Researcher: The target is very short patch repair endonuclease from Eubacteriales, possibly a single domain of it: MRYRKNYKKLPGTPDIAITKYRIAIFCDSEFFHGYNWEIKKQKLGHNREYWIKKIERNMARDRENNFKLIAMDWIPMHFWGQEIQKHTGECVQAVEDLIFELQMSQFDVMISGTRDYIEDIKL

The starting nanobody, numbered sequentially like the target, is: QVQLQESGGGLVQAGGSLRLSCAAAGRTSYIVGMGWFRQAPGKEREFVGTMTWRVSLTYYADSVKGRFIISRDNAKNTVYLQMNSLKPEDTAVYYCAAATTFTIYLLYADYWGQGTQVTVSS

Predicted starting complex, target first:
Amino acid sequence: MRYRKNYKKLPGTPDIAITKYRIAIFCDSEFFHGYNWEIKKQKLGHNREYWIKKIERNMARDRENNFKLIAMDWIPMHFWGQEIQKHTGECVQAVEDLIFELQMSQFDVMISGTRDYIEDIKL
Amino acid sequence: QVQLQESGGGLVQAGGSLRLSCAAAGRTSYIVGMGWFRQAPGKEREFVGTMTWRVSLTYYADSVKGRFIISRDNAKNTVYLQMNSLKPEDTAVYYCAAATTFTIYLLYADYWGQGTQVTVSS
Repeated sequence: MRYRKNYKKLPGTPDIAITKYRIAIFCDSEFFHGYNWEIKKQKLGHNREYWIKKIERNMARDRENNFKLIAMDWIPMHFWGQEIQKHTGECVQAVEDLIFELQMSQFDVMISGTRDYIEDIKL
Repeated sequence: QVQLQESGGGLVQAGGSLRLSCAAAGRTSYIVGMGWFRQAPGKEREFVGTMTWRVSLTYYADSVKGRFIISRDNAKNTVYLQMNSLKPEDTAVYYCAAATTFTIYLLYADYWGQGTQVTVSS
């Protein structure tokens, strides 16, 4: 099965694109993409206004890119860096589960090696 | 843009069952997953479970797996949480959440409900 790294042909340039199933995978940095944002927003110190504006713009851009992908019949999947580091098996299982469900109507072979391309994402 | 309204909370005895509902309204066509979080007094909000919209995959926290069941109606704008074999430690405010991306543990939730109280007495 084929996948593409840093696939610039799609909104948001997903870190991995599984073109057969139109799955776009993003590995998001917690700081720049607003992990636990309501709590972290309140704890920002120096240059607070600058960082709030920058991070909320990134979050809005992420949401808009997701809308564009869905309109193109692609499935956006986002994983936090710490999910990939600490829960690699669950991330792999989530991708495999989605592919399995998509295959049920097409009798396609389950994708082996999903762990390899999830682990190829650099954090 | 999206409004979430929980209902069905209340007081229930240990071992009992309760069903929560969450209705989504507004710009719902871009929702790709909905699910539930809970927060007990003095604790961090914790993930309970989620259901993806496109293929209806479900994921649960270990603490509720086998006891809680997420489902939805055919209109695809309402998600349910069937809570069985309830324990006092399940006492919490339960929040509905919705996301425009698939995520494990619904960590990318874009929209939140106001919460509904569930109290499990011993």

Modeller: All structures and binding outcomes here are predictions, with no experimental backing.

Researcher: Is binding enhanced by the nanobody changes Leu57→Ala/Tyr59→Gly/Tyr111→His?

Modeller: No, predicted binding is diminished, so the start remains our reference. In CDR2, Leu57 rests against the target's Asp97 and Glu101, and Tyr59 hydrogen-bonds to that same aspartate. CDR3's Tyr111 only grazes target Arg63. The candidate has no reliable placement, perhaps because the shortened CDR2 side chains cannot reach the target helix.

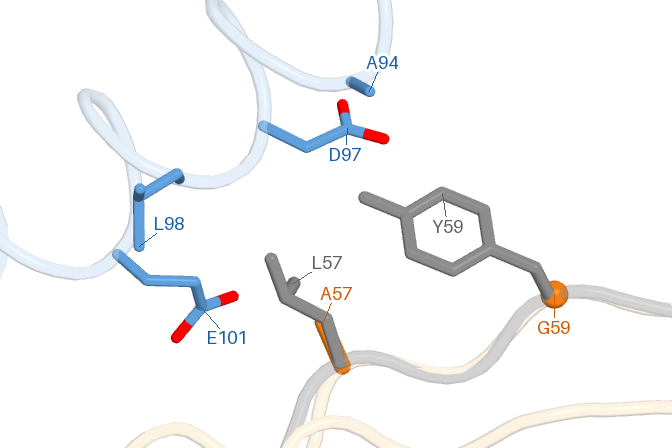
Leu57→Ala/Tyr59→Gly overlaid on the reference pose near target Asp97 and Glu101, with old side chains gray, new ones orange and target residues blue. These views use one predicted model apiece and draw its polar contacts as dashes; the text follows the consensus of the predictions, so the two can differ.

Researcher: What's Arg54→Lys/Leu57→Pro/Tyr105→Gly likely to do to binding?

Modeller: Diminish it, the prediction says. CDR2's Arg54 forms a salt bridge with target Asp73 and lies against Ile75, while CDR3's Tyr105 hydrogen-bonds to target Glu90. No convincing complex emerges for the candidate. Lysine keeps the charge with a different geometry, and proline may distort CDR2, but their effects cannot be separated.

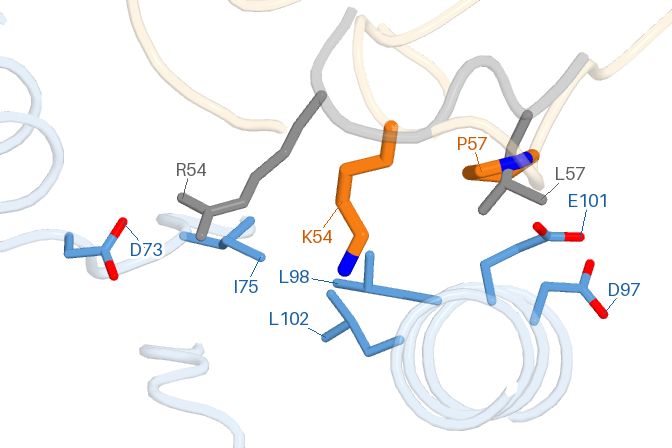
Arg54→Lys/Leu57→Pro overlaid on the reference pose near target Asp73, Ile75, Asp97 and Glu101.

Researcher: Could Leu107→Ser give the binder a tighter hold?

Modeller: Yes, a tighter predicted hold, and this becomes the reference. The CDR3 leucine leans on the target's Trp80 and Glu83. Serine hydrogen-bonds to both, with a backbone hydrogen bond to Trp80 as well. A small polar group seems to suit this partly charged spot.

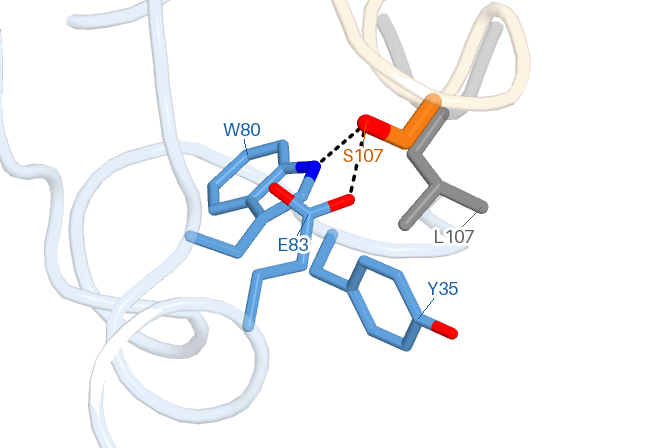
Leu107→Ser beside target Trp80 and Glu83.

Researcher: Does the Val55→Tyr/Thr101→Leu/Phe102→Tyr candidate lose affinity?

Modeller: Yes, much of the predicted affinity is lost. CDR2's Val55 touches target Glu101. In CDR3, Thr101 hydrogen-bonds to the target strand's backbone from Pro76 to His78, while Phe102 pairs backbone to backbone with that strand and contacts its Met77. The candidate cannot be placed with confidence. Losing threonine's hydroxyl or crowding the site could each contribute.

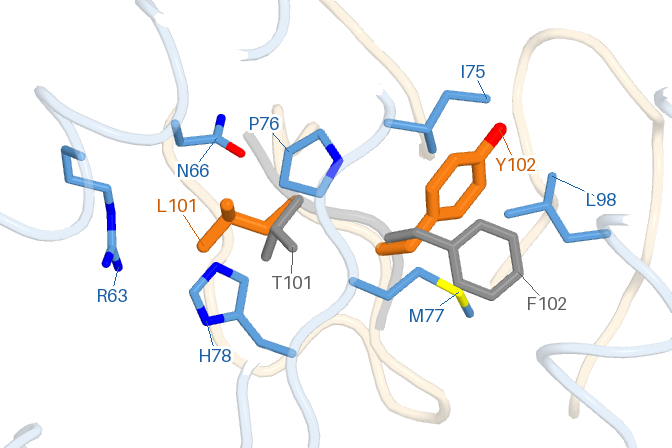
Thr101→Leu/Phe102→Tyr beside target Pro76, Met77 and His78.

Researcher: What's your verdict on Ser107→Tyr: a help, a hindrance, or neither?

Modeller: A major hindrance to predicted binding. Serine's hydrogen bonds to target Trp80 and Glu83 give way to an uncertain binding mode. Tyrosine also has a hydroxyl, but its large ring probably cannot put that group in the same place.

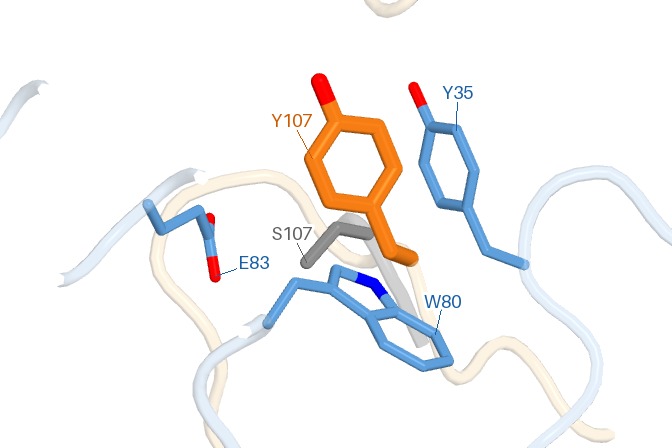
Ser107→Tyr near target Tyr35, Trp80 and Glu83.

Researcher: Tell me whether Tyr30→Ile/Thr52→Leu binds better or worse than the reference.

Modeller: Better, as modelled, and both changes carry forward. CDR1's Tyr30 touches target Phe67 and Ile70; isoleucine keeps only Phe67. CDR2's Thr52 has no consistent partner, whereas leucine reaches target Leu98. Elsewhere, binder Val32 gains contact with target Pro76, and binder Thr101 adds a hydrogen bond to target His78. The new hydrophobic packing plausibly helps, though neither change is tested alone.

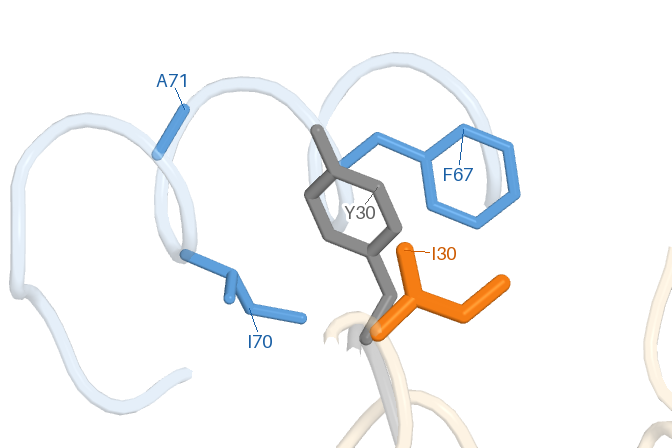
Tyr30→Ile beside target Phe67 and Ile70.

Researcher: Is binding enhanced by Tyr108→Gly?

Modeller: No, it is predicted to be greatly diminished. This CDR3 tyrosine hydrogen-bonds to the target's Asp28 and nestles against Asp28, His78 and Trp80. Glycine offers neither ring nor hydroxyl and may loosen the loop, which could explain why no dependable pose remains.

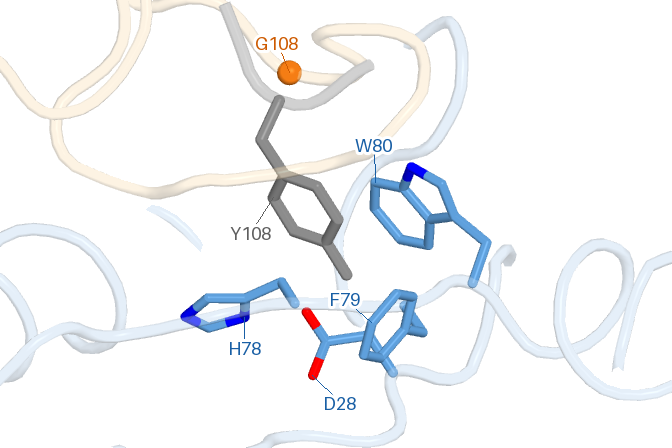
Tyr108→Gly near target Asp28, His78 and Trp80.

Researcher: What's Thr101→Leu likely to do on its own?

Modeller: Sharply diminish predicted binding. Threonine fits against target Pro76 and His78, hydrogen-bonding to the strand's backbone and to the histidine. Leucine's larger side chain cannot make those bonds, and the binder's position becomes uncertain. This change could therefore account for the earlier loss alongside Val55→Tyr/Phe102→Tyr, whose own effects remain unknown.

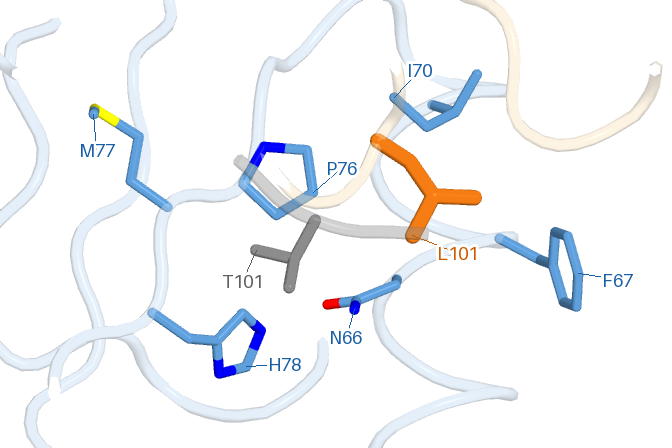
Thr101→Leu beside target Pro76, Met77 and His78.

Researcher: Could Ile30→Phe/Thr100→Trp/Thr101→Leu tighten the hold?

Modeller: No, the computed hold is far looser, and the pose shifts. Binder residue 30 still meets target Phe67. CDR3's Thr100 hydrogen-bonds to target Asn66 and touches Phe67; tryptophan instead lies against target Asp62 and Arg63, with a backbone hydrogen bond to Asn66. Binder Leu101 contacts target His78 and Trp80 without threonine's hydrogen bonds.

Although binder Thr103 gains contact with target Trp80, binder Val32 leaves target Ile70, and binder Phe102 loses its backbone bond to target Pro76 and its contact with Met77. The new packing apparently cannot replace the strand pairing.

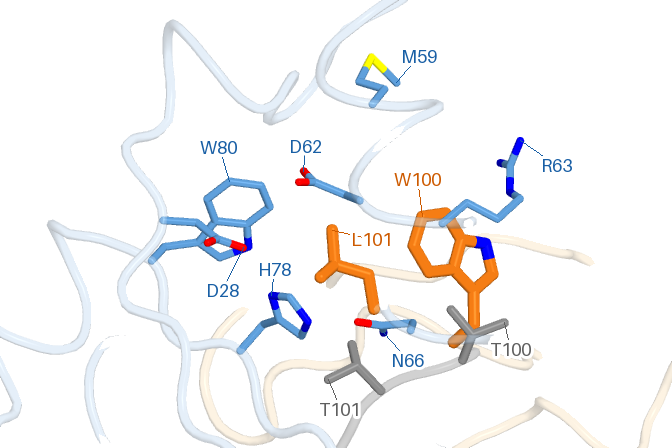
Thr100→Trp/Thr101→Leu among target Asp62, Arg63, Asn66, His78 and Trp80.

Researcher: Does Arg54→Ile/Ser107→Ile cost affinity?

Modeller: Yes, a large loss is predicted, with no trustworthy pose. Isoleucine can reproduce neither arginine's salt bridge to target Asp73 nor serine's hydrogen bond to target Glu83. Either change could be responsible, since each removes a polar partner from an acidic residue.

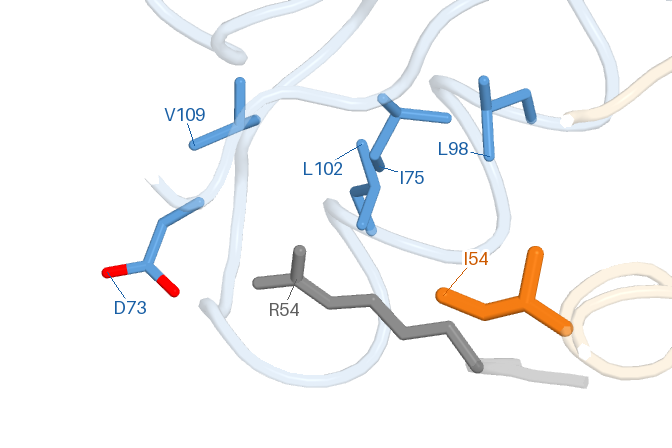
Arg54→Ile near target Asp73 and Ile75.

Researcher: Is Thr103→Ser/Tyr105→Gly/Ser107→Asp a help, a hindrance, or neither?

Modeller: A help in the prediction, making it the new reference. In CDR3, residue 103 only brushes target His78 before and after, and Gly105 gives up the hydrogen bond to target Glu90. Binder Asp107 touches and hydrogen-bonds to target Trp80, but puts a negative charge near Glu83, serine's former partner.

Binder Leu57 gains contact with target Leu98, and binder Asp110 forms a salt bridge with target Arg63, while binder Thr101 loses its bonds to the backbone of target Met77 and His78. These mixed contacts don't clearly explain the gain.

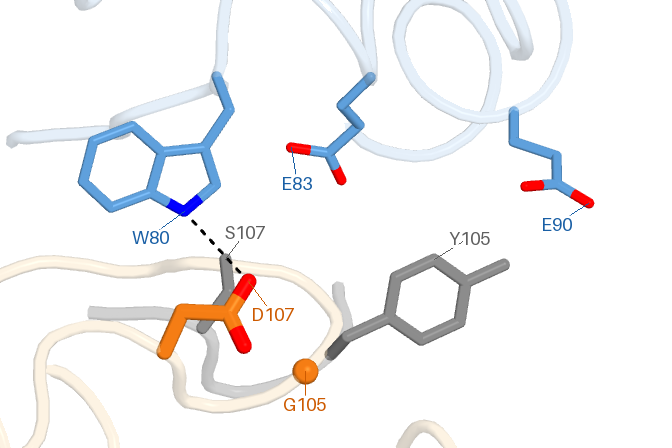
Tyr105→Gly/Ser107→Asp near target Trp80, Glu83 and Glu90.

Researcher: Tell me whether Arg54→Lys/Phe102→Gln/Tyr108→Val leaves binding better or worse.

Modeller: Far worse, by prediction, and no clear arrangement emerges. The candidate alters the salt-bridge partner of target Asp73 and removes the rings lying against target Met77, His78 and Trp80. Valine's side chain also cannot hydrogen-bond to target Asp28. Given the glycine result, losing binder Tyr108 is a plausible contributor.

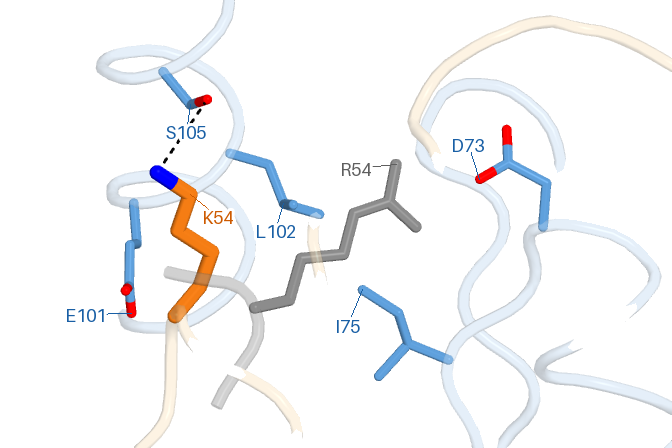
Arg54→Lys near target Asp73 and Ile75.

Researcher: Is binding enhanced by Thr100→Asp/Ile104→Pro/Tyr108→Ala?

Modeller: No, modelled binding is severely diminished, and the placement is unresolved. In the reference, binder Thr100 engages target Asn66 and Phe67, and binder Ile104 sits against target Phe79 and Ala94. Aspartate brings charge beside a hydrophobic ring, and proline may bend CDR3, but removing Tyr108's ring and hydroxyl might be enough alone.

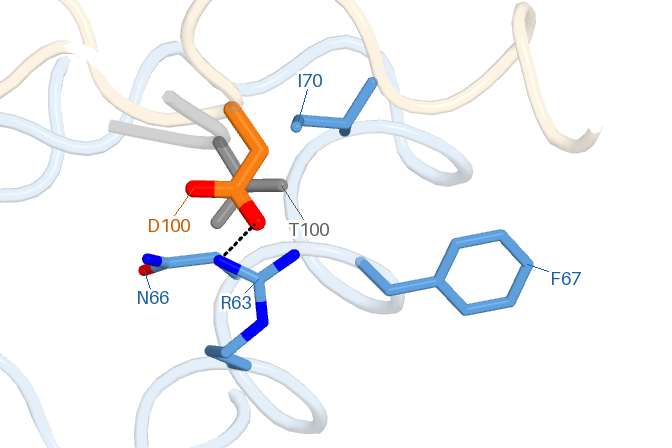
Thr100→Asp near target Arg63, Asn66 and Phe67.

Researcher: What's Gly105→Tyr likely to do?

Modeller: Likely nothing: predicted binding is about equal, so the reference keeps glycine. Tyrosine restores the hydrogen bond to target Glu90 where glycine has no stable contact. That bond may merely replace ones both groups would make with water.

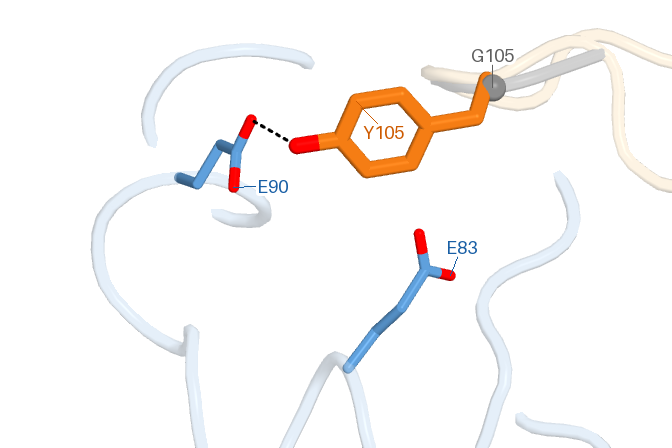
Gly105→Tyr near target Glu83 and Glu90.

Researcher: Could Asp107→Ser give a tighter hold?

Modeller: Yes, a tighter hold is expected, and serine joins the reference. It keeps a hydrogen bond to target Trp80 and removes the negative charge beside Glu83, probably relieving repulsion. Binder Thr101 trades its bond to target His78's side chain for one to the backbone. Binder Phe102 gains target Phe79 and Ala94, while binder Tyr59 and Ile104 leave that alanine. The earlier gain with aspartate thus seems to come despite it.

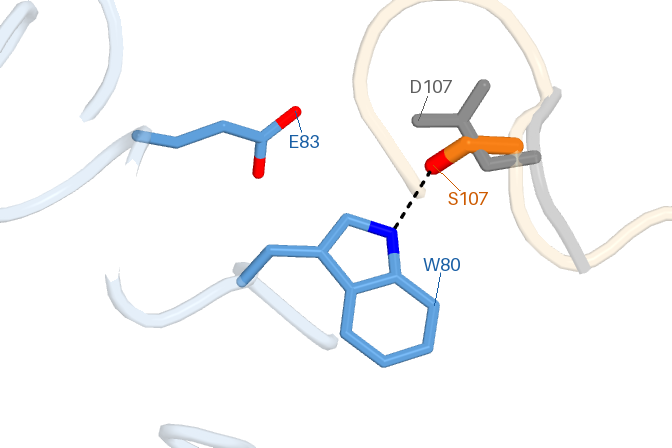
Asp107→Ser beside target Trp80 and Glu83.

Researcher: Does the Tyr59→Leu candidate lose affinity?

Modeller: Yes, predicted affinity falls steeply, leaving no well-defined complex. Leucine cannot supply tyrosine's hydrogen bond to target Asp97. Unlike at binder position 105, the tyrosine appears important here, whether through its hydroxyl, its ring or both.

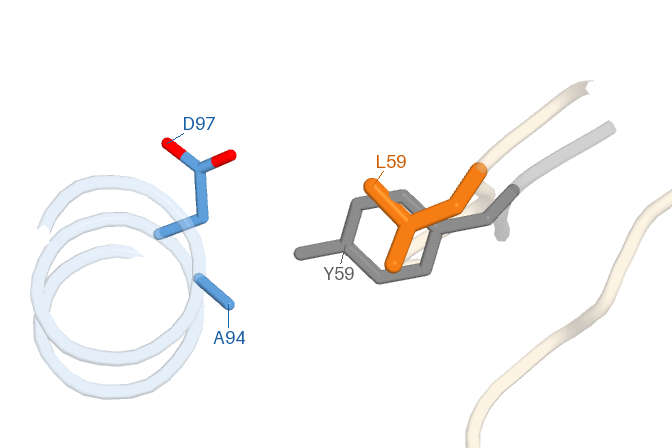
Tyr59→Leu near target Ala94 and Asp97.

Researcher: What's your verdict on Arg54→Ile/Thr100→Lys/Ser107→Met?

Modeller: A major hindrance to computed binding, with no settled pose. It removes the side chains that form a salt bridge with target Asp73 and hydrogen-bond to Asn66 and Trp80. Lysine might also be repelled by target Arg63, but no single change can be blamed.

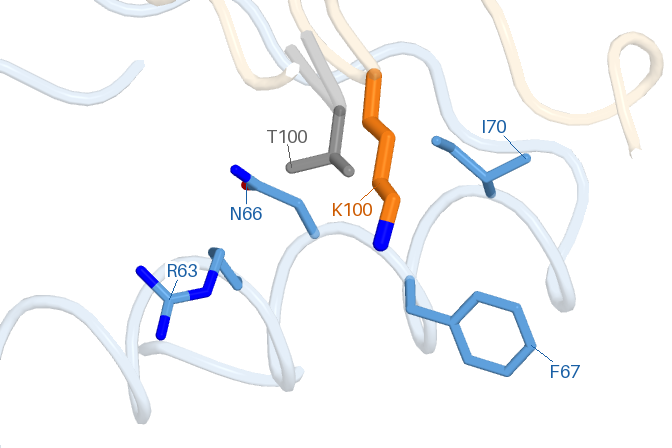
Thr100→Lys near target Arg63, Asn66 and Phe67.

Researcher: Which candidate ranks best overall?

Modeller: The one carrying Tyr30→Ile/Thr52→Leu/Thr103→Ser/Tyr105→Gly/Leu107→Ser. It ranks far above the start and has a confidently predicted interface: QVQLQESGGGLVQAGGSLRLSCAAAGRTSIIVGMGWFRQAPGKEREFVGTMLWRVSLTYYADSVKGRFIISRDNAKNTVYLQMNSLKPEDTAVYYCAAATTFSIGLSYADYWGQGTQVTVSS

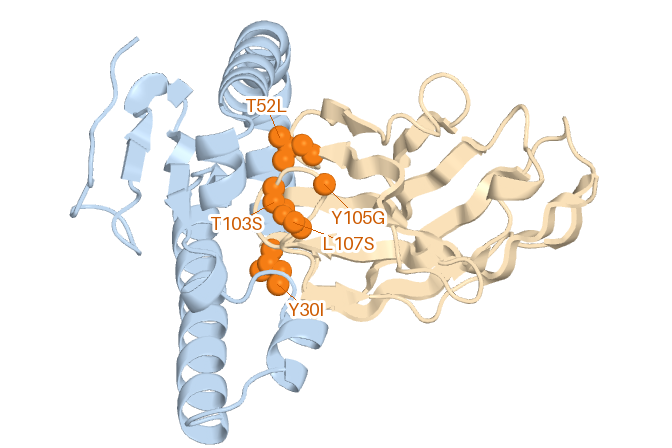
The whole final complex, with the target pale blue, the binder pale orange and side chains that differ from the start as orange spheres.

Researcher: What does this target want from a binder?

Modeller: The predictions favor a CDR3 that pairs with the target strand from Pro76 to His78. That means threonine's compact hydroxyl at binder position 101, with Phe102 and Ile104 packing alongside. They favor tyrosine at 108 against target Asp28, His78 and Trp80, and a small, neutral, polar residue at 107. Binder Thr100 and Asp110 supply polar partners for target Asn66 and Arg63.

In CDR2, they favor Tyr59 facing target Asp97, and hydrophobic residues at 52, 55 and 57 along the helix around target Leu98. Binder Arg54 opposite target Asp73 looks worth keeping, though it is never changed alone. CDR1's Ile30 and Val32 cover target Phe67 and Ile70, and binder position 105 accepts glycine or tyrosine.

The predictions argue against leucine at binder positions 59 or 101, stripping the side chain from 108, and a large ring or negative charge at 107.